# Side-chain swaps in a nanobody designed against UPF0235 protein COU90_02235

Target, the bacterial UPF0235 protein COU90_02235 (possibly one domain of it): MKVTVRVKPNAKHPGVVEHDDKSLDVSVHASPHEGEANKELIELLADYFEVSKSSIEIVGGHASRRKVVEISLWQKR

Starting binder, a 115-residue nanobody: QLQLVESGGGLVQAGGSMRLSCAASRNVDILLAGWHRQAPGKQRELVAKIVGLLTDYADSVKGRFTISRDNTKNTVYLQMNSLKVEDTAVYYCAARLRGESDIYWGQGTQVTVSS

Folding the sequences together gives this model.
Amino acid sequence: MKVTVRVKPNAKHPGVVEHDDKSLDVSVHASPHEGEANKELIELLADYFEVSKSSIEIVGGHASRRKVVEISLWQKR
Amino acid sequence: QLQLVESGGGLVQAGGSMRLSCAASRNVDILLAGWHRQAPGKQRELVAKIVGLLTDYADSVKGRFTISRDNTKNTVYLQMNSLKVEDTAVYYCAARLRGESDIYWGQGTQVTVSS
Repeated sequence: MKVTVRVKPNAKHPGVVEHDDKSLDVSVHASPHEGEANKELIELLADYFEVSKSSIEIVGGHASRRKVVEISLWQKR
Repeated sequence: QLQLVESGGGLVQAGGSMRLSCAASRNVDILLAGWHRQAPGKQRELVAKIVGLLTDYADSVKGRFTISRDNTKNTVYLQMNSLKVEDTAVYYCAARLRGESDIYWGQGTQVTVSS
């Protein structure tokens, strides 16, 4: 499943918020530097969807706050 | 021991509509639900899935099928509109519960679309 993610860095309260348009807002503690936000994004999504980190793949927008993420949902953890 | 029970299948004319239901046998916290189908001689394919508010569909059913759920009834639905003969298959409900990794499967319900 591919979803659009809007990453909000430097957040006090990390979390995932779903929207009706199949998009996610993901707040991360990490700053926007050099994949720190991407690493935390993967961790938050893996926990939120109860899947392994390997089930979460950023497939577009690696350097952008607007990303496309592929989530593999039918795999066992 | 969770059981998923599908209902709502049957015979329908092409262009018609049908709604499938999948009820859990007890009160559970469903994380992920989906509908799969298997036509004669074909592999089982994912048709639709829902997790939270997020839904996704096979290309062959986009715009015609809608997955939904009612958490208060532990029930997942598939609304099928503009049915085609190629939609003829056994439809299976599948679910994964919060905190568990195993996938539970229903017994299947036959959908037959006549021309």

Residues are numbered sequentially along each chain, not by an antibody scheme. Every structure and outcome here is a computational prediction, and none comes from an experiment.

The starting binder meets two largely hydrophobic patches on the target. Leu54, in its CDR2 loop, lies among target Met1, Val3, Lys22, Leu24 and Phe49, while the neighboring Leu53 makes a backbone hydrogen bond to target Glu18. At the second patch, binder Leu32, His36, Lys49, Ala94 and Ile103 surround target Trp74, with Leu32 also reaching target Leu73. The binder's CDR3 loop adds polar contacts to target Glu50 through Arg96, Arg98 and Gly99.

Each variant makes swaps in the parent sequence, the best binder design up to that point, and is compared with it.

## 1. Positions 52 and 56

This variant changes glycine 52 to alanine and aspartate 56 to phenylalanine, both in CDR2. Gly52 only grazes target Glu18, and Asp56 rests against target Met1. The calculation strongly disfavors the pair, and the parent sequence stays. No reliable bound structure emerges. Lost backbone flexibility or crowding by the new ring could be responsible, but the two cannot be separated.

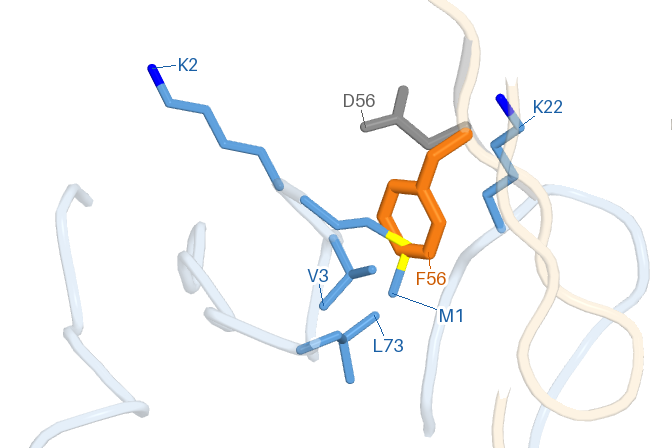
Aspartate 56 to phenylalanine, overlaid on the parent's pose, with the old side chain gray, the new one orange, and target Met1, Lys2, Val3, Lys22 and Leu73 blue. Here and below, any dashes link polar atoms that lie close in one sampled model; some don't hold up in repeat predictions, and the text doesn't count them.

## 2. Positions 98 and 103

The swaps, both in CDR3, are arginine 98 to lysine and isoleucine 103 to methionine. Arg98 forms a salt bridge with target Glu50, and Ile103 lies against target Trp74. The variant ranks far lower and is dropped. Its placement is too uncertain to show why, but preserving charge and hydrophobicity is evidently not enough.

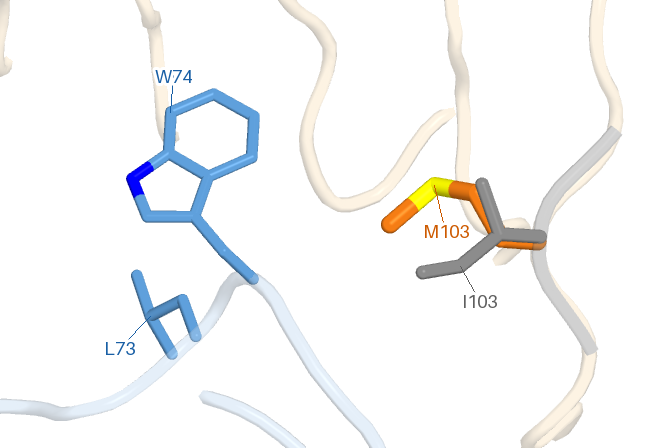
Isoleucine 103 to methionine, beside target Leu73 and Trp74.

## 3. Positions 32 and 55

Leucine 32 to tyrosine, in CDR1, comes with threonine 55 to glutamate, in CDR2. Leu32 contacts target Leu73 and Trp74, while Thr55 just brushes target Met1 and Lys22. The combination ranks lower and is not kept. Without a dependable model of the complex, either the bulkier ring or the added charge remains a possible cause.

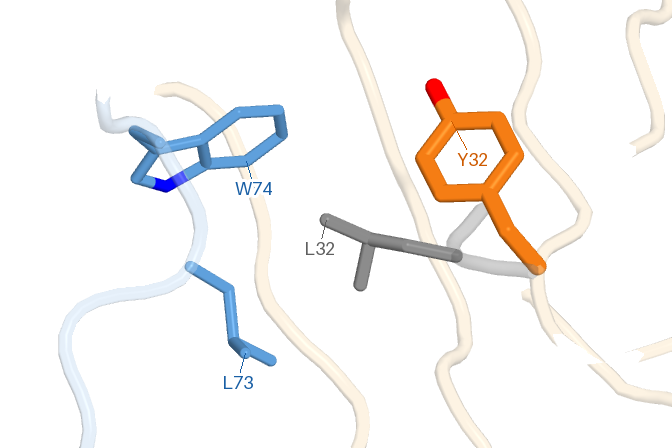
Leucine 32 to tyrosine, with target Leu73 and Trp74.

## 4. Position 32

A single swap, leucine 32 to isoleucine, moves the branch point of the side chain that touches target Leu73 and Trp74. It is disfavored by the calculation, so the parent sequence stands. The binding geometry is uncertain, and contacts cannot explain the cost in this sequence.

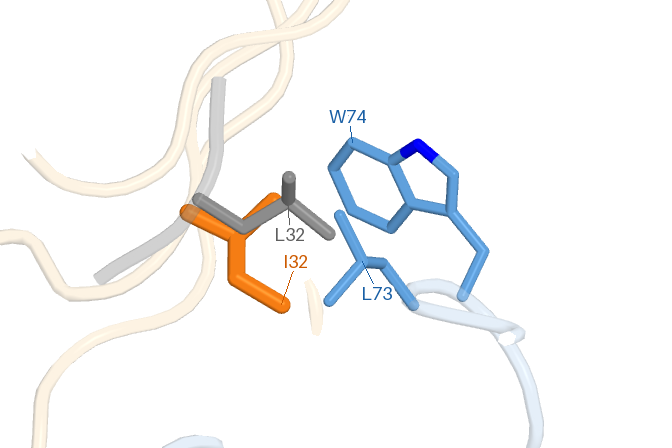
Leucine 32 to isoleucine, next to target Leu73 and Trp74.

## 5. Position 54

Leucine 54 to glutamate alters the CDR2 residue that sits among target Met1, Val3, Lys22, Leu24 and Phe49. The variant ranks far lower and is discarded. It has no well-defined position on the target. A likely reason is that a carboxylate loses its water in this mostly nonpolar patch, a penalty that nearby target Lys22 would not repay.

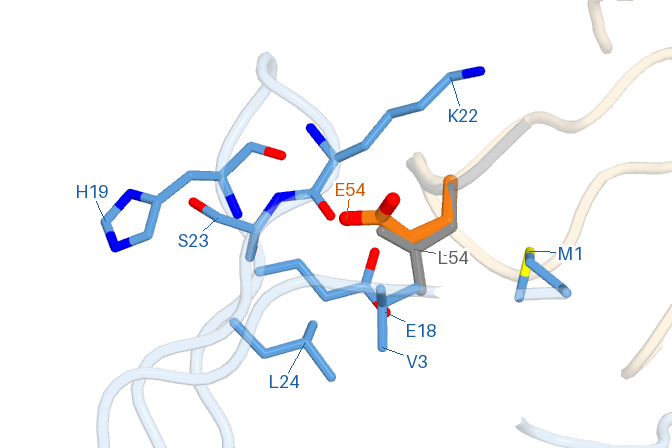
Leucine 54 to glutamate, overlaid on the parent's pose, among target residues including Met1, Val3, Glu18, Lys22 and Leu24.

## 6. Positions 94 and 95

Two neighbors at the start of CDR3 change, alanine 94 to isoleucine and alanine 95 to methionine. Ala94 sits against target Trp74, which Ala95 scarcely reaches. The calculation strongly disfavors the result, and both alanines stay. No trustworthy complex is predicted, though the added bulk may crowd the tryptophan or distort the base of the loop.

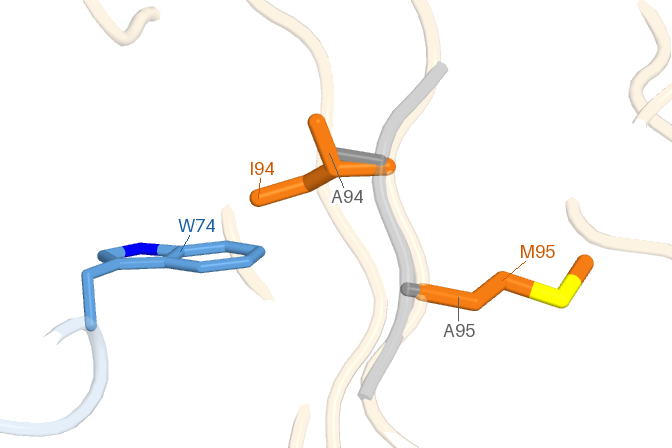
Alanine 94 to isoleucine and alanine 95 to methionine, overlaid on the parent's pose near target Trp74.

## 7. Position 52

Glycine 52 to tyrosine puts a large side chain at a CDR2 position that has only marginal contact with target Glu18. The variant ranks higher and becomes the parent sequence.

Tyr52 lies against target Tyr48 and Phe49 and hydrogen-bonds to the Tyr48 backbone. Binder Leu54 also gains packing and a backbone hydrogen bond with target Glu18, while losing touch with target Leu24. The gain probably comes from extending the interface along the target helix, where tyrosine can offer both an aromatic surface and a polar tip.

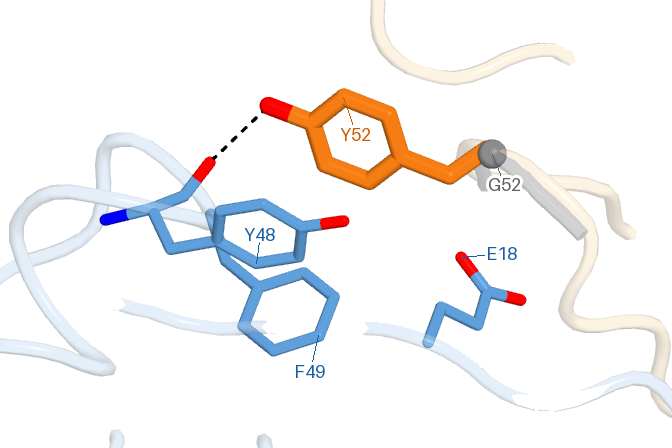
Glycine 52 to tyrosine, with target Glu18, Tyr48 and Phe49.

## 8. Positions 32 and 99

Leucine 32 to isoleucine is now paired with glycine 99 to histidine, in CDR3. Leu32 touches target Leu73 and Trp74, and the Gly99 backbone hydrogen-bonds to target Glu50. The ranking is essentially unchanged, and the parent sequence is retained. Both new residues keep the old contacts, which fits one swap between similar hydrophobic groups and another at a bond made by the main chain.

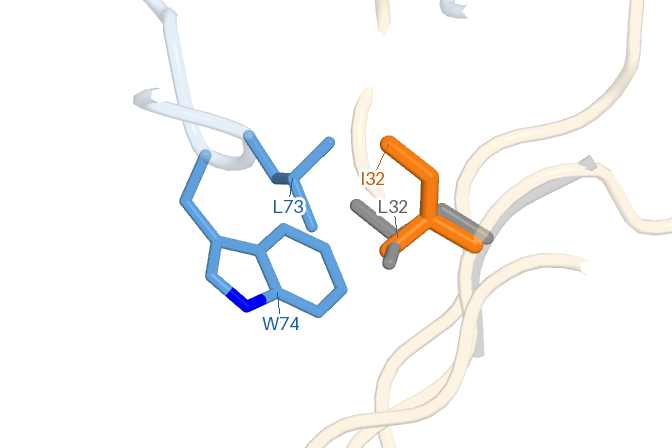
Leucine 32 to isoleucine, shown with target Leu73 and Trp74.

## 9. Positions 54 and 96

This variant combines leucine 54 to tyrosine with arginine 96 to isoleucine. Leu54 contacts target Met1, Val3, Glu18, Lys22 and Phe49, while Arg96 hydrogen-bonds to the backbone of target Phe49 and Leu73. The pair is strongly disfavored and set aside, with no convincing bound arrangement. Tyrosine may be too large for the leucine's place, and isoleucine cannot make side-chain hydrogen bonds, but neither effect is isolated.

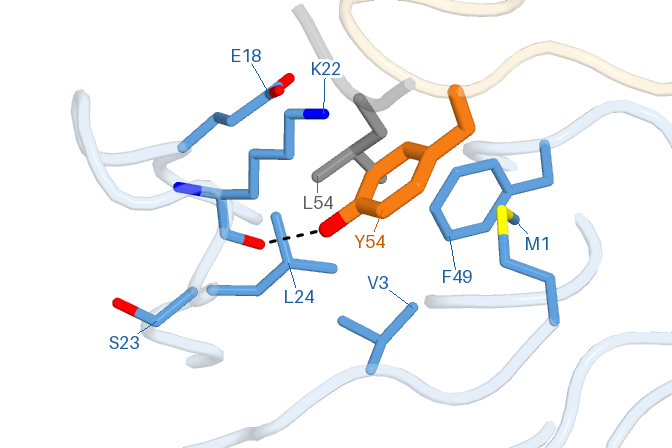
Leucine 54 to tyrosine, among target residues including Met1, Val3, Glu18, Lys22 and Phe49.

## 10. Positions 32 and 49

Leucine 32 to isoleucine is combined with lysine 49 to isoleucine, in CDR2. Both old residues contact target Leu73 and Trp74, and binder Lys49 also reaches target Met1. The calculation favors this variant, and both swaps enter the parent sequence.

Both isoleucines lie against target Leu73 and Trp74, and binder position 49 no longer touches target Met1. Removing a charge from beside this hydrophobic patch is a plausible benefit. Ile32 brought no gain in variants 4 and 8, but Ile49 is not tested alone, so the result belongs to the pair.

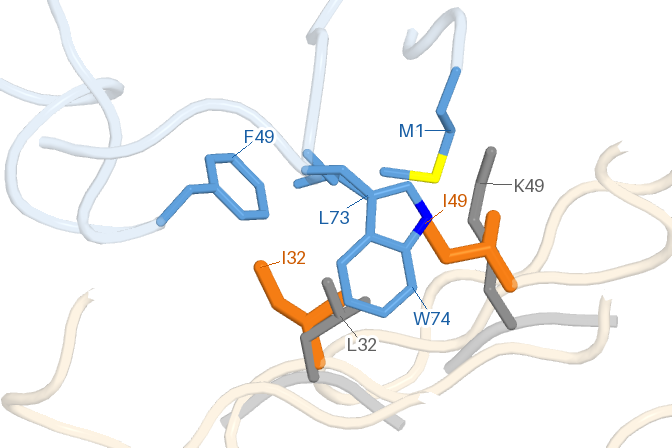
Lysine 49 to isoleucine and leucine 32 to isoleucine, with target Met1, Phe49, Leu73 and Trp74.

## 11. Positions 32 and 52

Here the swaps are isoleucine 32 to leucine and tyrosine 52 to histidine. Ile32 meets target Leu73 and Trp74, and Tyr52 meets target Tyr48 and Phe49. The variant ranks lower and is not adopted.

Both new residues keep those contacts. His52 also retains the bond to the target Tyr48 backbone and touches target Glu18. Elsewhere, binder Leu53 loses packing with target Glu18, and binder Leu54 with target Val3. CDR2 may therefore sit less snugly, although either swap could contribute.

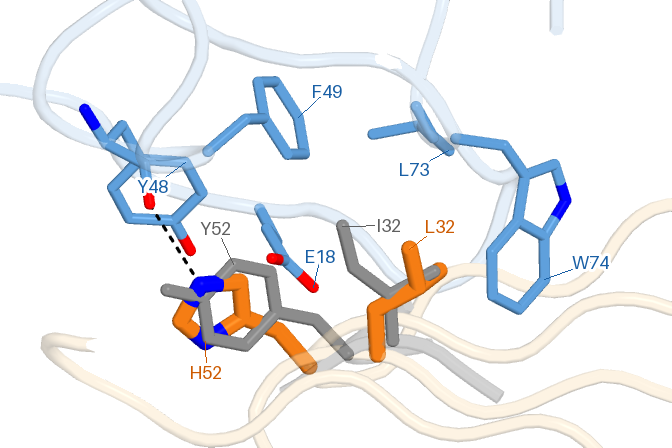
Tyrosine 52 to histidine and isoleucine 32 to leucine, with target Glu18, Tyr48, Phe49, Leu73 and Trp74.

## 12. Position 102

Aspartate 102 to tyrosine changes a CDR3 residue in glancing contact with target Lys76. The variant ranks about level with the parent sequence, which stays. Tyr102 makes no consistent contact with the target, suggesting that this position contributes little to the interface.

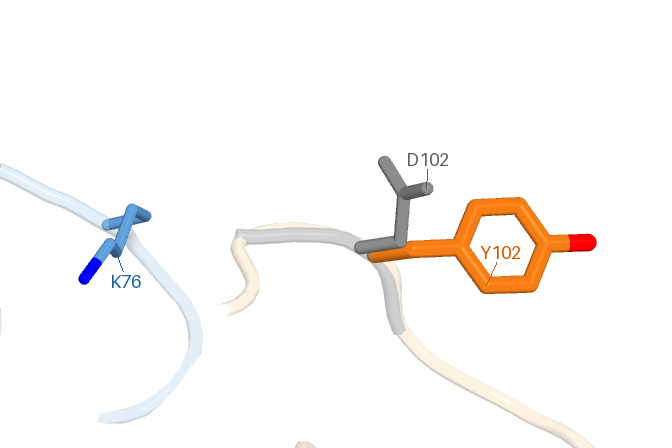
Aspartate 102 to tyrosine, near target Lys76.

## 13. Position 54

Leucine 54 to serine shortens the side chain that contacts target Met1, Val3, Glu18, Lys22 and Phe49. The calculation strongly disfavors it, and leucine remains. Ser54 keeps the backbone hydrogen bond to target Glu18 and adds one from its hydroxyl, but it packs only against target Met1. The new bond apparently cannot make up for the lost nonpolar contact.

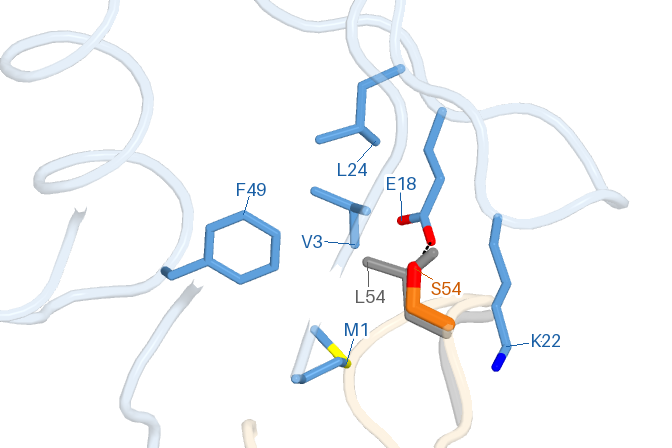
Leucine 54 to serine, with target Met1, Val3, Glu18, Lys22, Leu24 and Phe49.

## 14. Positions 52 and 54

Tyrosine 52 to methionine accompanies leucine 54 to lysine. Tyr52 engages target Tyr48 and Phe49, and Leu54 covers the patch around target Met1 and Val3. This variant ranks far lower and is rejected.

Lys54 makes a salt bridge with target Glu18 and hydrogen bonds to the backbone of target Asp20 and Ser23. However, neither new residue touches target Phe49, Met52 lacks the bond to target Tyr48, and binder Thr55 loses a hydrogen bond to target Lys22. These losses seem to outweigh the added polar contacts.

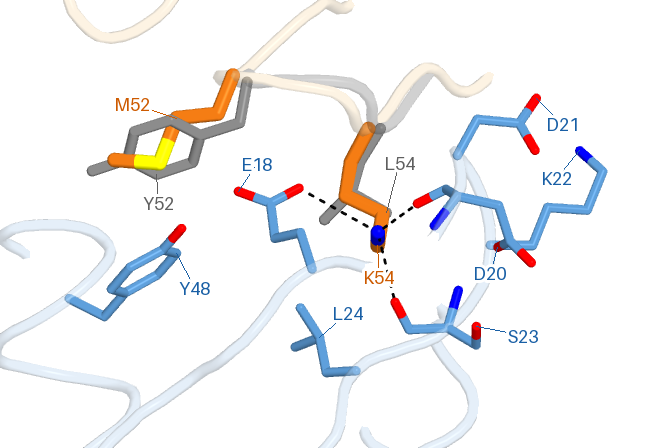
Leucine 54 to lysine and tyrosine 52 to methionine, with target residues including Glu18, Asp20, Lys22, Ser23 and Tyr48.

## 15. Positions 52 and 56

The swaps are tyrosine 52 to isoleucine and aspartate 56 to glutamate. Tyr52 rests on target Tyr48 and Phe49, and Asp56 on target Met1. The pair is heavily disfavored, leaving the parent sequence in place.

Glu56 keeps its contact with target Met1 and adds a hydrogen bond to that residue's backbone. Ile52 touches target Glu18 and Tyr48, but has neither the Phe49 contact nor the Tyr48 bond. The resemblance to variant 14 suggests that losing the ring matters, though a second swap is present each time.

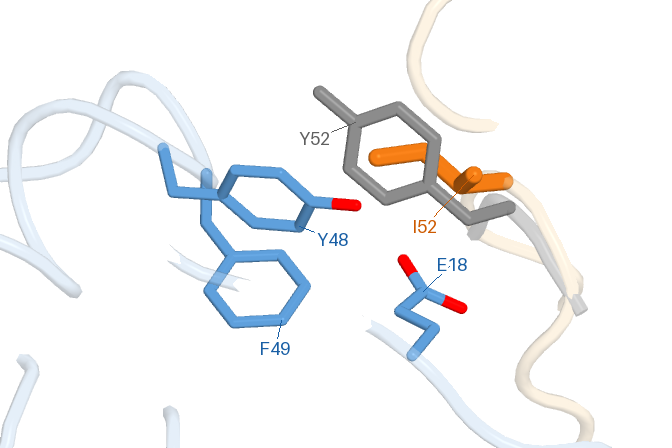
Tyrosine 52 to isoleucine, beside target Glu18, Tyr48 and Phe49.

## 16. Positions 96 and 99

Arginine 96 to threonine and glycine 99 to histidine both fall in CDR3. Arg96 hydrogen-bonds to the backbone of target Phe49, Glu50 and Leu73, and the Gly99 backbone to target Glu50. The variant ranks higher, and both swaps are carried forward.

Thr96 gives up the arginine's bonds and hydrogen-bonds to target Trp74, while His99 keeps the backbone bond to target Glu50. A short, neutral side chain may be cheaper to bury and hold still than arginine. His99 made no evident difference in variant 8, but it was paired there too, so neither swap can take sole credit.

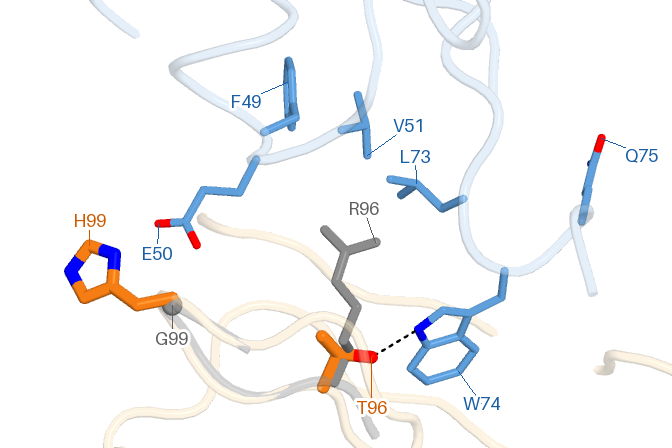
Arginine 96 to threonine and glycine 99 to histidine, with target residues including Phe49, Glu50, Leu73 and Trp74.

## 17. Positions 94 and 99

Alanine 94 to isoleucine is joined by histidine 99 to lysine. Ala94 touches target Trp74, and the His99 backbone bonds to target Glu50. The calculation ranks this variant far lower, and it is dropped.

Both contacts survive, but target Trp74 loses its hydrogen bond with binder Thr96 and its packing with binder Ile103. Binder Thr96 and Glu100 pick up contacts with target Lys76. Extra bulk at position 94 may push CDR3 off the tryptophan, which would also fit variant 6, although neither variant isolates that swap.

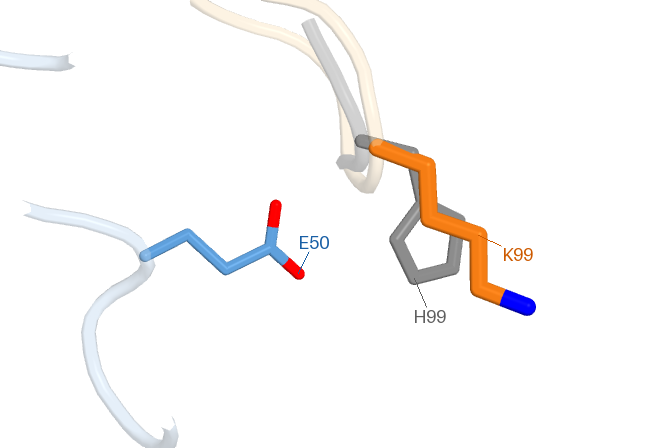
Histidine 99 to lysine, next to target Glu50.

## 18. Positions 52 and 96

This variant changes tyrosine 52 to asparagine and threonine 96 to arginine. Tyr52 contacts target Tyr48 and Phe49, and Thr96 bonds to target Trp74. The combination is disfavored, and the parent sequence holds.

Asn52 hydrogen-bonds to target Glu18 and Tyr48 but lacks the ring's packing on the helix. Arg96 regains its bonds to the target backbone in place of the Trp74 bond. Target Glu18 loses packing with binder Leu53 and its bond to the binder Leu54 backbone. A looser CDR2 fit, the returning charge, or both may account for the drop.

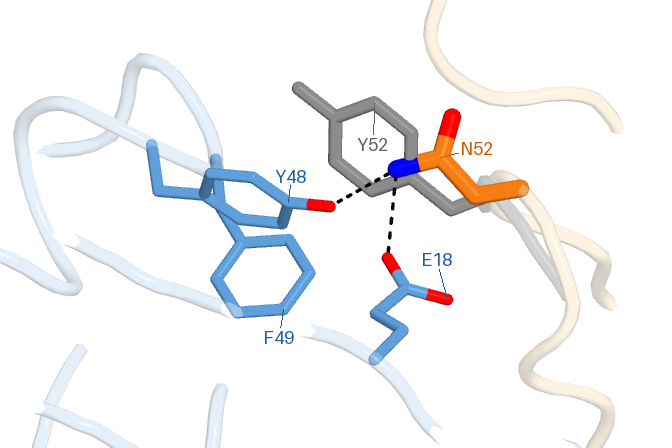
Tyrosine 52 to asparagine, with target Glu18, Tyr48 and Phe49.

## The resulting design

The best design overall is variant 16: QLQLVESGGGLVQAGGSMRLSCAASRNVDILIAGWHRQAPGKQRELVAIIVYLLTDYADSVKGRFTISRDNTKNTVYLQMNSLKVEDTAVYYCAATLRHESDIYWGQGTQVTVSS

It differs from the start at Ile32, Ile49, Tyr52, Thr96 and His99. It ranks far higher than the starting binder, and its interface is predicted with confidence.

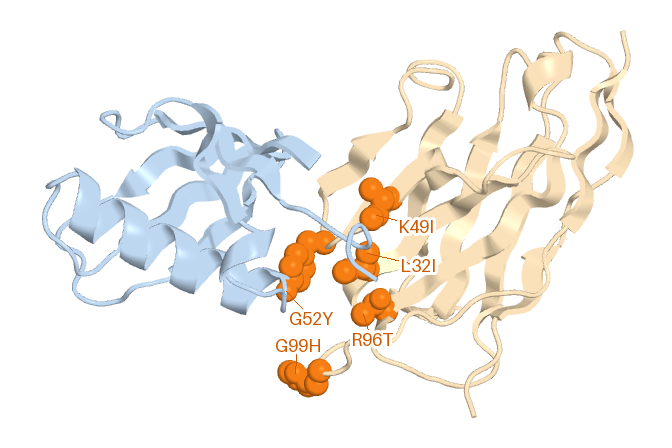
The whole final complex, with the target pale blue, the binder pale orange, and side chains that differ from the start as orange spheres.

## What the target wants from a binder

In CDR2, the predictions favor leucine at binder position 54, covering target Met1, Val3 and Phe49, and tyrosine at 52, combining aromatic packing with a hydrogen bond to the target Tyr48 backbone. Single swaps support both choices. The backbone of binder residues 53 and 54 ties this loop to target Glu18.

Around target Leu73 and Trp74, the predictions favor compact, uncharged binder side chains: isoleucines at 32, 49 and 103, alanine at 94, and a hydrogen-bonding threonine at 96. Target Glu50 is met by binder Arg98 and the backbone of residue 99. These preferences rest mostly on paired swaps and are less certain.

The calculation argues against a charged or small polar residue at binder position 54 and, more tentatively, against replacing Tyr52 or adding bulk at 94. In these variants, new hydrogen bonds and salt bridges do not compensate when packing against target Phe49 and its neighbors is lost.